# Mutations at a minibinder's interface with ribosomal protein S18-alanine N-acetyltransferase

The binder covered a surface of ribosomal protein S18-alanine N-acetyltransferase built mainly from β-strands, where nonpolar side chains lay among arginines and lysines. All structures and outcomes described here were computed with a structural model, and they remain plausible predictions that no experiment has checked.

Target sequence: MTTSRPSDRTNNGGDERVGPVIRPAERADLLAVVRIEDASFAQPWPYDAFERFLGEPGFLVATPADSDASVLGYIVSDSSVTYGRTLGHVKDIAVHPDRRGSGVGSALLRHSIAVLAARGAETIKLEVRRSNEGAKRLYRSFGFEPLRRVPGYYEDGEDAIIMLHKLE

Starting minibinder, 82 residues: MKIKPTDELQSIRLSPNATLYYRLFRNEDGDLVLRKALVENGKLTKSDSLEFLLPDDDDDDIDFTDDDIIRFTLAILFDDRR

Predicted starting complex, target first:
Amino acid sequence: MTTSRPSDRTNNGGDERVGPVIRPAERADLLAVVRIEDASFAQPWPYDAFERFLGEPGFLVATPADSDASVLGYIVSDSSVTYGRTLGHVKDIAVHPDRRGSGVGSALLRHSIAVLAARGAETIKLEVRRSNEGAKRLYRSFGFEPLRRVPGYYEDGEDAIIMLHKLE
Amino acid sequence: MKIKPTDELQSIRLSPNATLYYRLFRNEDGDLVLRKALVENGKLTKSDSLEFLLPDDDDDDIDFTDDDIIRFTLAILFDDRR
Repeated sequence: MTTSRPSDRTNNGGDERVGPVIRPAERADLLAVVRIEDASFAQPWPYDAFERFLGEPGFLVATPADSDASVLGYIVSDSSVTYGRTLGHVKDIAVHPDRRGSGVGSALLRHSIAVLAARGAETIKLEVRRSNEGAKRLYRSFGFEPLRRVPGYYEDGEDAIIMLHKLE
Repeated sequence: MKIKPTDELQSIRLSPNATLYYRLFRNEDGDLVLRKALVENGKLTKSDSLEFLLPDDDDDDIDFTDDDIIRFTLAILFDDRR
């Protein structure tokens, strides 16, 4: 990761792109998405759940800057309008186990929030396992705050914490 | 315009045919509670009692507006659970 040349060069031909590229998910991504999902959650979503989100603006994947074929992580989000108010909902997010802690989750979340905001969301919600301190810390760093505990939300009986982020 | 937990019935009109009624109060355990009832076309269609997960217990630190009450309500009452 340290091959950058800080001197007065303007040539980019030899540099490495470290940051992920965030783009809409495509059907070709789905097997990789499902593999990450299976590795990440005790009750993973099935393939057809992800397939139903293809084409949604909030279904994004992260890929390496120099390769469109590798999926580093993904996020599924959408929005709904009720009484003229738009609520965004981050429904799922996961990062490939080998890439956790490298900023991929932050990049996915940042882009998802931007997509939701551009589509009029003024509030975004998500659910997170009560025990998942790492994810809660990430979400708080983006301005999400805990709102409610939902007892027994997950199939194994664990509670969820609903977190809410105001965009204004 | 800050909303205090006085347990007084309040209302917010969401549309010409929808009104949100709510009460904000502290229960016996000191938890901040928002009770809400949505009346649509003259009928009670949704209700909920939200116990907040707040970092502060001091009423003076509560800085909710009507807009906040609407946001909390829409996030909770219109749940698309997965």

The binder's helix lay across target R85, K125, L147 and K166. Its fourth strand and the following loop ran beside target P146 to R149, while residues from its first three strands gathered around target Y83. The starting design served as the first running best.

## The helix and the fourth strand

The first candidate combined D56->K, at a loop position without steady target contact, and I70->T, where isoleucine had rested against target R85. Predicted binding with these mutations held, and the starting design was retained. Binder T70 still met R85, suggesting that a smaller side chain sufficed there, although the salt bridge from binder D79 to target K125 was lost.

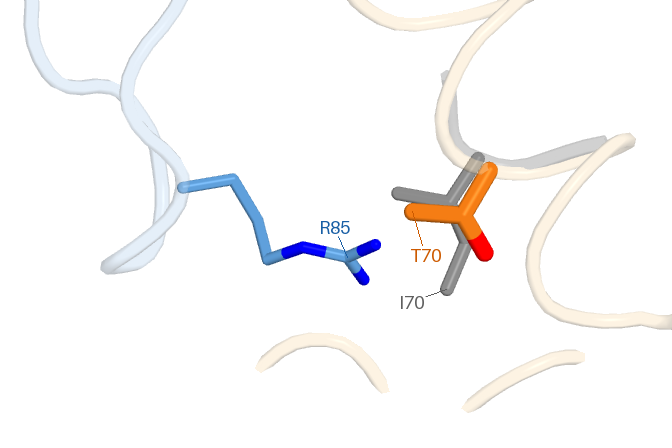
I70->T beside target R85, with the old side chain in gray, the new one in orange and target residues in blue. Each close-up shows one of several predicted models, with close polar atoms joined by dashes; the text goes by what most predictions agree on, which may be fewer bonds.

The binder was next changed by K36->H, away from the interface, and L50->Y, where leucine had touched target L147 and R148. What followed was a predicted enhancement of binding, and this candidate became the running best. Binder Y50 lay against R148 and binder I76 reached target I162, while H36 made no steady contact. An aromatic ring can stack on arginine, but neither mutation was tested alone.

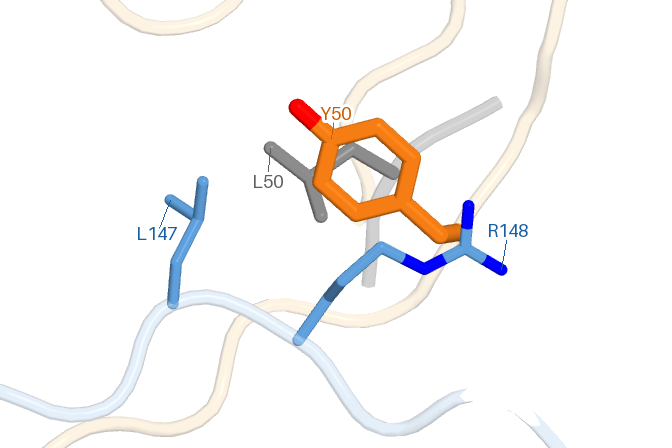
L50->Y with target L147 and R148.

L74->T and A75->Y altered adjacent helix positions: the leucine had contacted target T82 and R85, and the alanine had formed a backbone hydrogen bond to target K125. Computed affinity, with the running best as reference, decreased sharply. Binder T74 now met target L87, while Y75 reached target R148, V150 and I162 without the K125 bond. The bulky ring may have displaced the helix, since binder R71 also lost its hold on target E122.

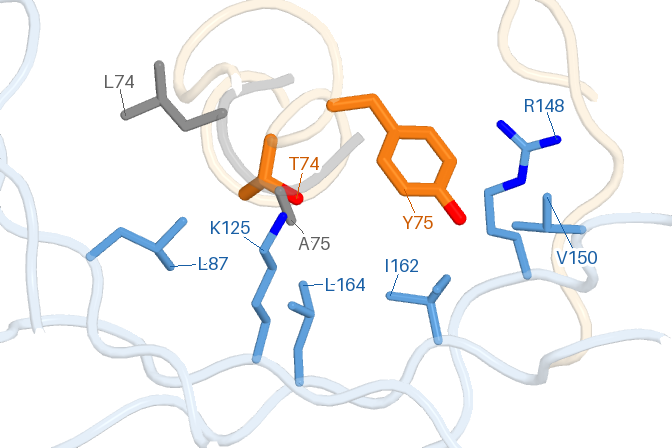
L74->T and A75->Y, with the old binder laid onto the new pose, near target L87, K125, R148, V150 and I162.

F52->L replaced a loop phenylalanine lying against target L147, and I70->T an isoleucine that by now only grazed target R85. The pair seemed to enhance predicted affinity, and both entered the running best. Each new side chain merely brushed the same neighbor, so the contacts did not explain the gain. The earlier neutral result involving I70->T pointed toward position 52, without isolating it.

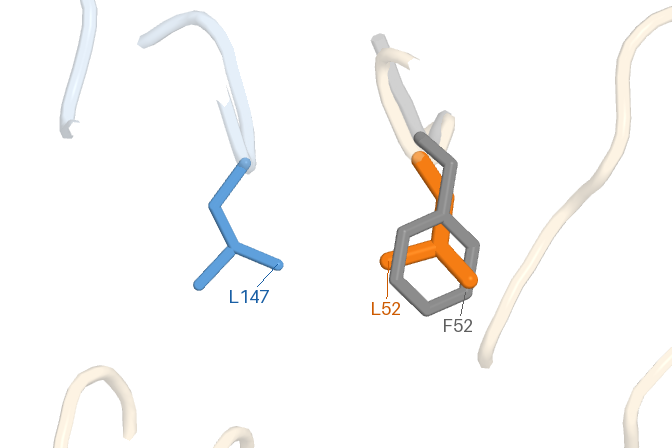
F52->L beside target L147.

## The C-terminal tail and the adjoining helix

D79->H and R81->P changed the binder's tail, where the aspartate had lightly touched target K125 and the arginine had no stable partner. These mutations were expected to leave the complex unchanged and were not kept. Binder H79 skimmed target K125, E127 and Y153, P81 stayed free, and binder R82 met target W45, apparently to little effect.

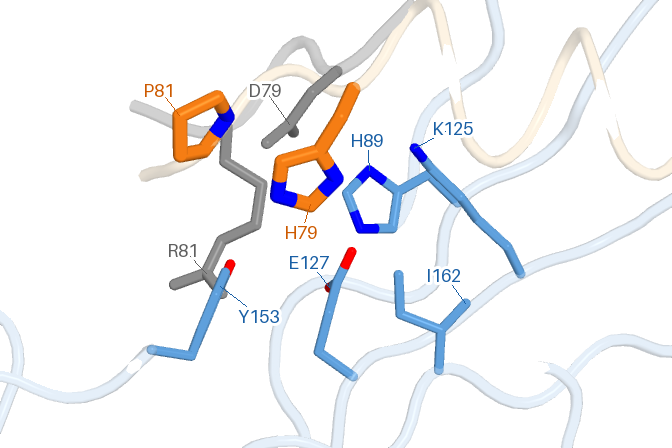
D79->H and R81->P near target H89, K125, E127 and Y153.

Y50->Q removed the ring lying on target R148, and L74->N the leucine against target T82 and R85. Together they greatly weakened modelled binding. The candidate could not be placed reliably on the target, leaving its contacts unknown. Exchanging two largely nonpolar side chains for amides may have removed useful packing.

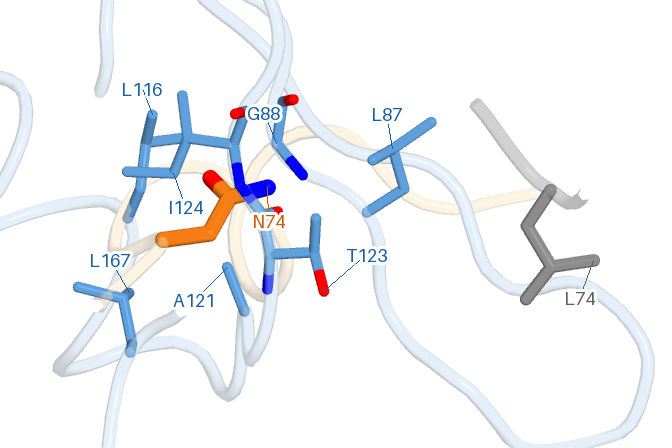
L74->N, with the variant laid onto the earlier design's pose, among target residues including L87, T123 and I124.

T6->S, in a binder loop clear of the target, was paired with D79->H, where aspartate had only grazed target K125. Predicted binding held, and the running best stood. Binder S6 remained out of contact, while H79 formed a hydrogen bond to K125. Such a bond on a presumably mobile tail may offer little over hydrogen bonding with water.

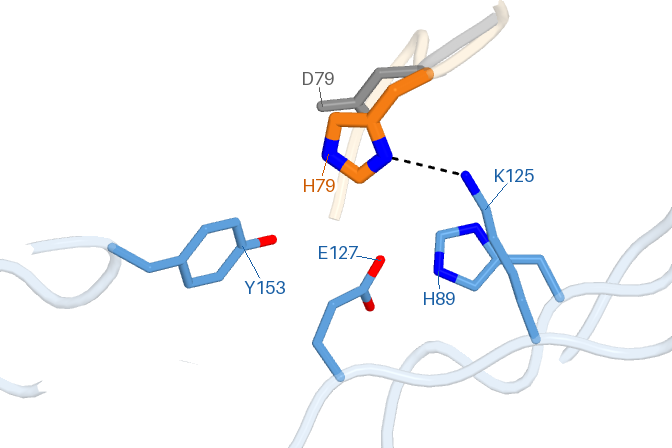
D79->H with target H89, K125, E127 and Y153.

The binder was then changed by D57->G, at a loop position with no lasting contact, and again by D79->H, at the fringe of target K125. No net effect on binding was predicted, and neither mutation was adopted. Binder G57 found no partner, and H79 this time leaned on target E127. Its shifting contacts across candidates suggested that histidine had no settled site.

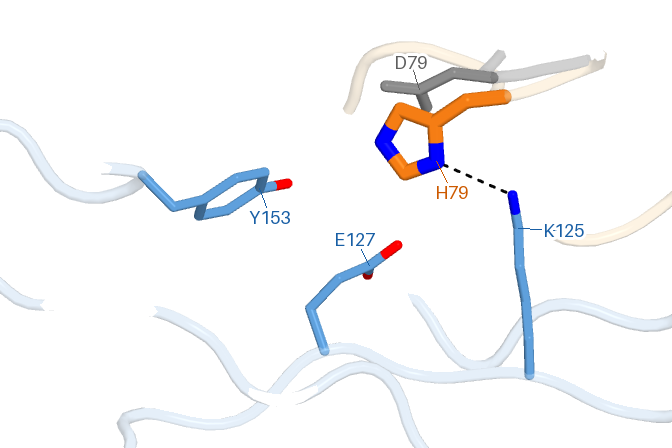
D79->H near target K125, E127 and Y153.

L52->Q replaced a leucine that had brushed target L147. D80->T replaced an aspartate that had hydrogen-bonded to target H89 while sitting near the like charge of target D78. Relative to the running best, predicted affinity decreased. Binder Q52 lightly touched target P146 and L147, and T80 hydrogen-bonded to target H89, K91 and K125. Losses along the helix may have outweighed these bonds: binder R71 gave up its bond to target T123, and binder L74 its packing against target T82.

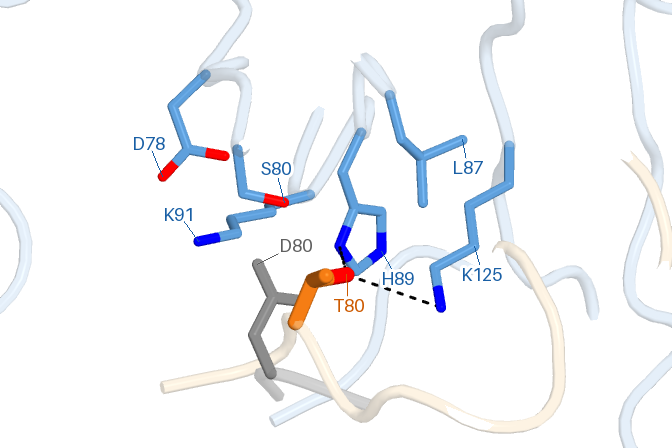
D80->T among target D78, H89, K91 and K125.

## The contacts around target Y83 and R148

E40->F removed a glutamate that had lain against target Y83 and hydrogen-bonded to it, while L74->W enlarged the side chain on target T82 and R85. In the model, the pair seemed to diminish affinity severely. Binder F40 scarcely reached Y83, although W74 contacted all three residues and hydrogen-bonded to the backbone of T82 and R85. The lost glutamate bond, an awkward fit of the large indole, or both may have been responsible.

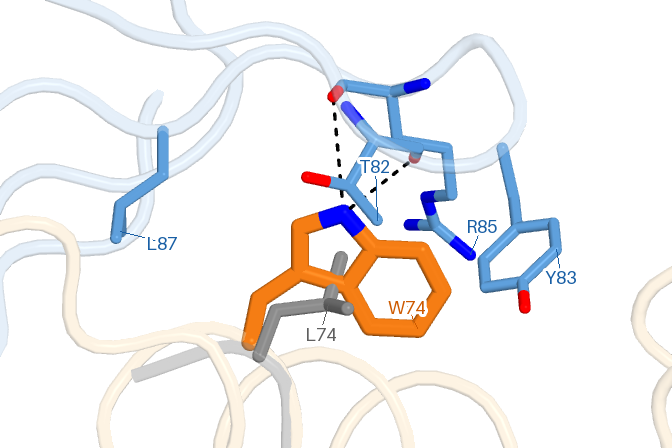
L74->W with target T82, Y83, R85 and L87.

D31->N altered a strand position off the interface, and Y50->V the tyrosine resting on target R148. The complex was expected to be about as stable as before, so the running best was retained. Binder N31 made no steady contact, and V50 still met R148, though binder I76 lost target I162. An aromatic ring therefore appeared dispensable at position 50.

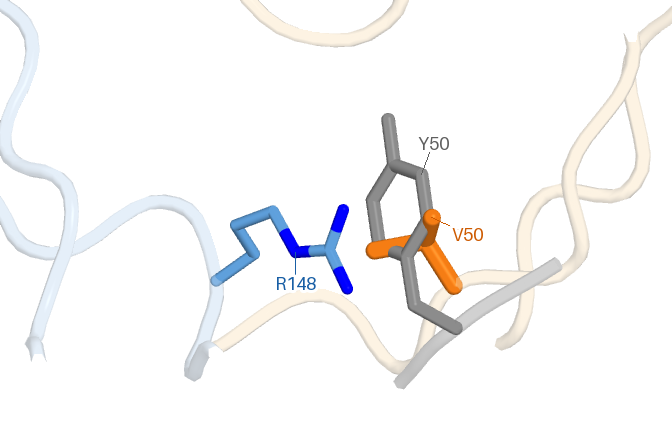
Y50->V beside target R148.

D48->S replaced the binder's salt-bridge partner for target R148. R71->K replaced an arginine that had formed a salt bridge and a backbone hydrogen bond with target E122, bonded to target T123 and rested on target K166. The mutations weakened predicted binding. Binder S48 hardly reached R148, and K71 touched E122 and T123 without those polar links. Lysine preserves charge but lacks arginine's branched hydrogen-bonding group, so either mutation could have contributed.

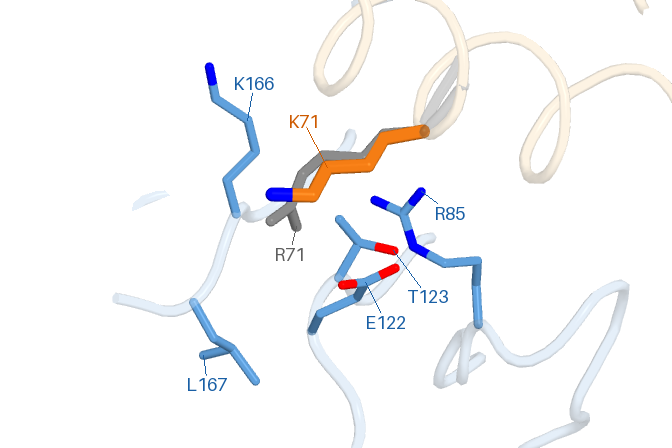
R71->K among target R85, E122, T123 and K166.

E40->L replaced the glutamate bonded to target Y83, and L74->Q the leucine lying on target T82 and R85. Computed binding with this pair worsened. Binder L40 made only glancing contact with Y83, Q74 traded its packing for a hydrogen bond to the R85 backbone, and binder T70 settled against R85. The new contacts probably failed to repay those given up.

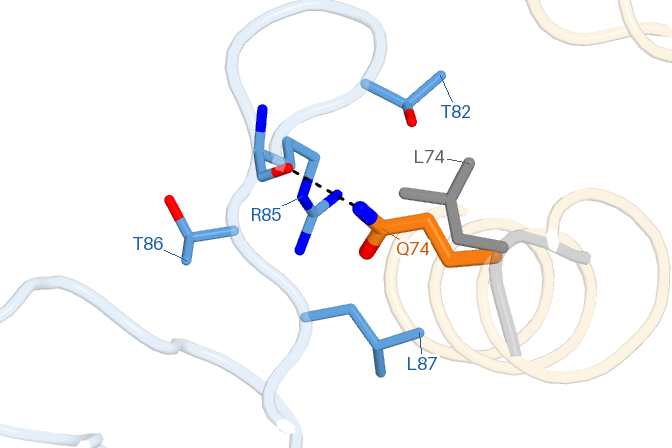
L74->Q near target T82, R85, T86 and L87.

## The binder's loops and the end of the helix

The binder was changed by P16->E and P55->A, at loop prolines that had no persistent target contacts. The prediction was no net effect on binding, and neither was carried forward. Both new residues stayed clear of the target, which probably explained the tolerance, although binder L54 came to rest on target E145.

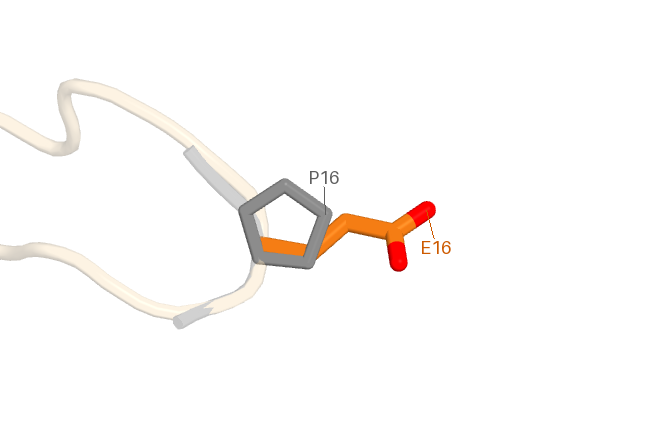
P16->E, with no target residue near enough to be drawn.

L53->D replaced a leucine nestled among target P146, L147, R148, R149 and I161, and A75->N the alanine whose backbone bonded to target K125. Predicted affinity fell far below that of the running best. Binder D53 kept the backbone hydrogen bond with L147 but packed only against P146. Binder N75 kept the K125 bond, touched K125 and target L164, and bonded to target T123, which binder R71 released. Lost nonpolar packing at position 53 and crowding at position 75 were both plausible causes.

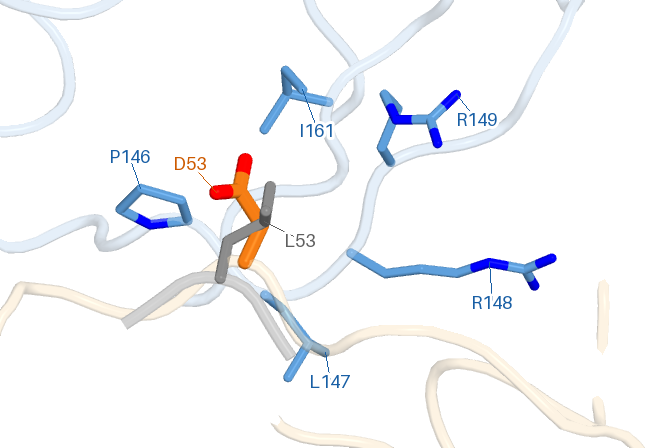
L53->D with target P146, L147, R148, R149 and I161.

L52->Y changed the leucine at the edge of target L147, and A75->D the alanine with its backbone bond to target K125. They seemed to diminish modelled affinity greatly. Binder Y52 lay against L147, and D75 met target L87 and exchanged the backbone bond for a salt bridge to K125. Meanwhile, binder D48, L53 and R71 lost links to target R148, P146 and T123, respectively. A larger side chain at position 75 may again have shifted the binder.

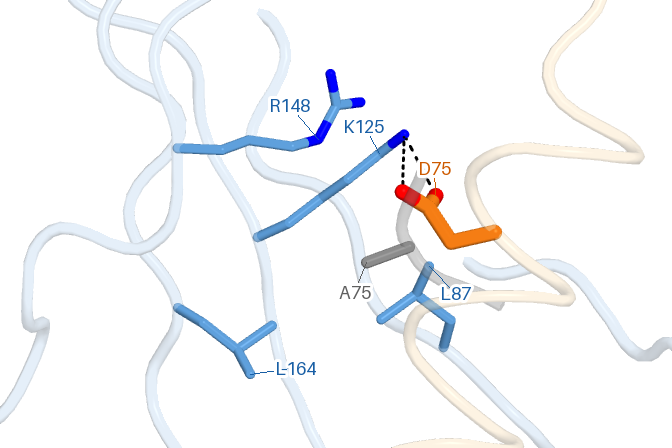
A75->D among target L87, K125, R148 and L164.

L14->R replaced a leucine against target Y83, and I76->R an isoleucine against target L147, R148 and I162. These mutations were expected to weaken the complex substantially. Binder R14 still touched Y83 but approached target R85, while R76 retained only R148, and the salt bridge from binder D48 to R148 disappeared. Repulsion between arginines, together with lost nonpolar packing, was the likely cause.

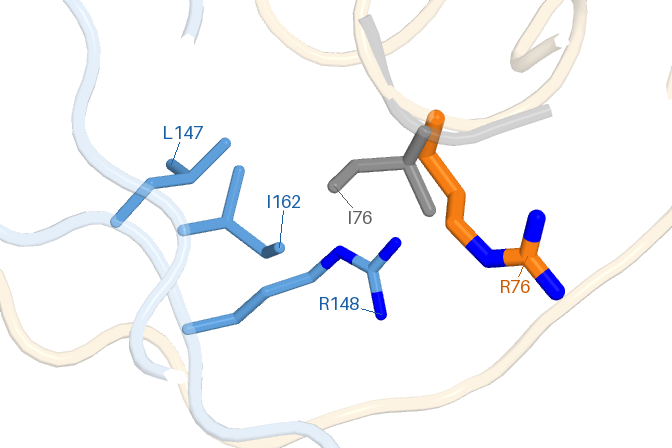
I76->R with target L147, R148 and I162.

## The interface as a whole

The best design overall carried K36->H, L50->Y, F52->L and I70->T. It was predicted to bind far better than the starting design, and its interface was modelled with confidence.

Final sequence: MKIKPTDELQSIRLSPNATLYYRLFRNEDGDLVLRHALVENGKLTKSDSYELLLPDDDDDDIDFTDDDITRFTLAILFDDRR

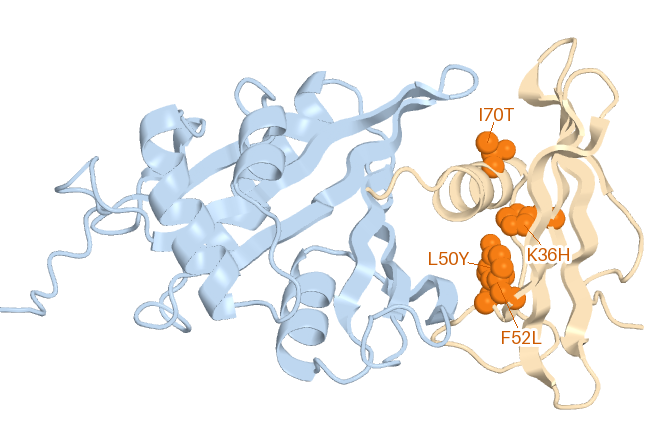
The final complex, with the target in pale blue, the binder in pale orange and side chains that differ from the start as orange spheres.

The predictions favored a binder with medium-sized nonpolar side chains at its main contacts: L53 and I76 around target L147 and R148, L74 against target T82 and R85, and L14 on target Y83. Binder position 75 fared best as a small alanine. The favored polar partners were binder E40 for target Y83, binder D48 for target R148, and binder R71 for target E122 and T123. Because mutations came in pairs, each of these preferences remained an inference.

Binder position 50 accepted tyrosine or valine, leucine at 52 and threonine at 70 were favored together, and position 79 and the loops away from the target tolerated the changes tried. The predictions disfavored enlarging position 75, placing polar or very bulky residues at 74, burying a charge at 53, and adding arginines beside target R85 and R148. New hydrogen bonds or salt bridges brought no predicted benefit when established contacts were lost along the way.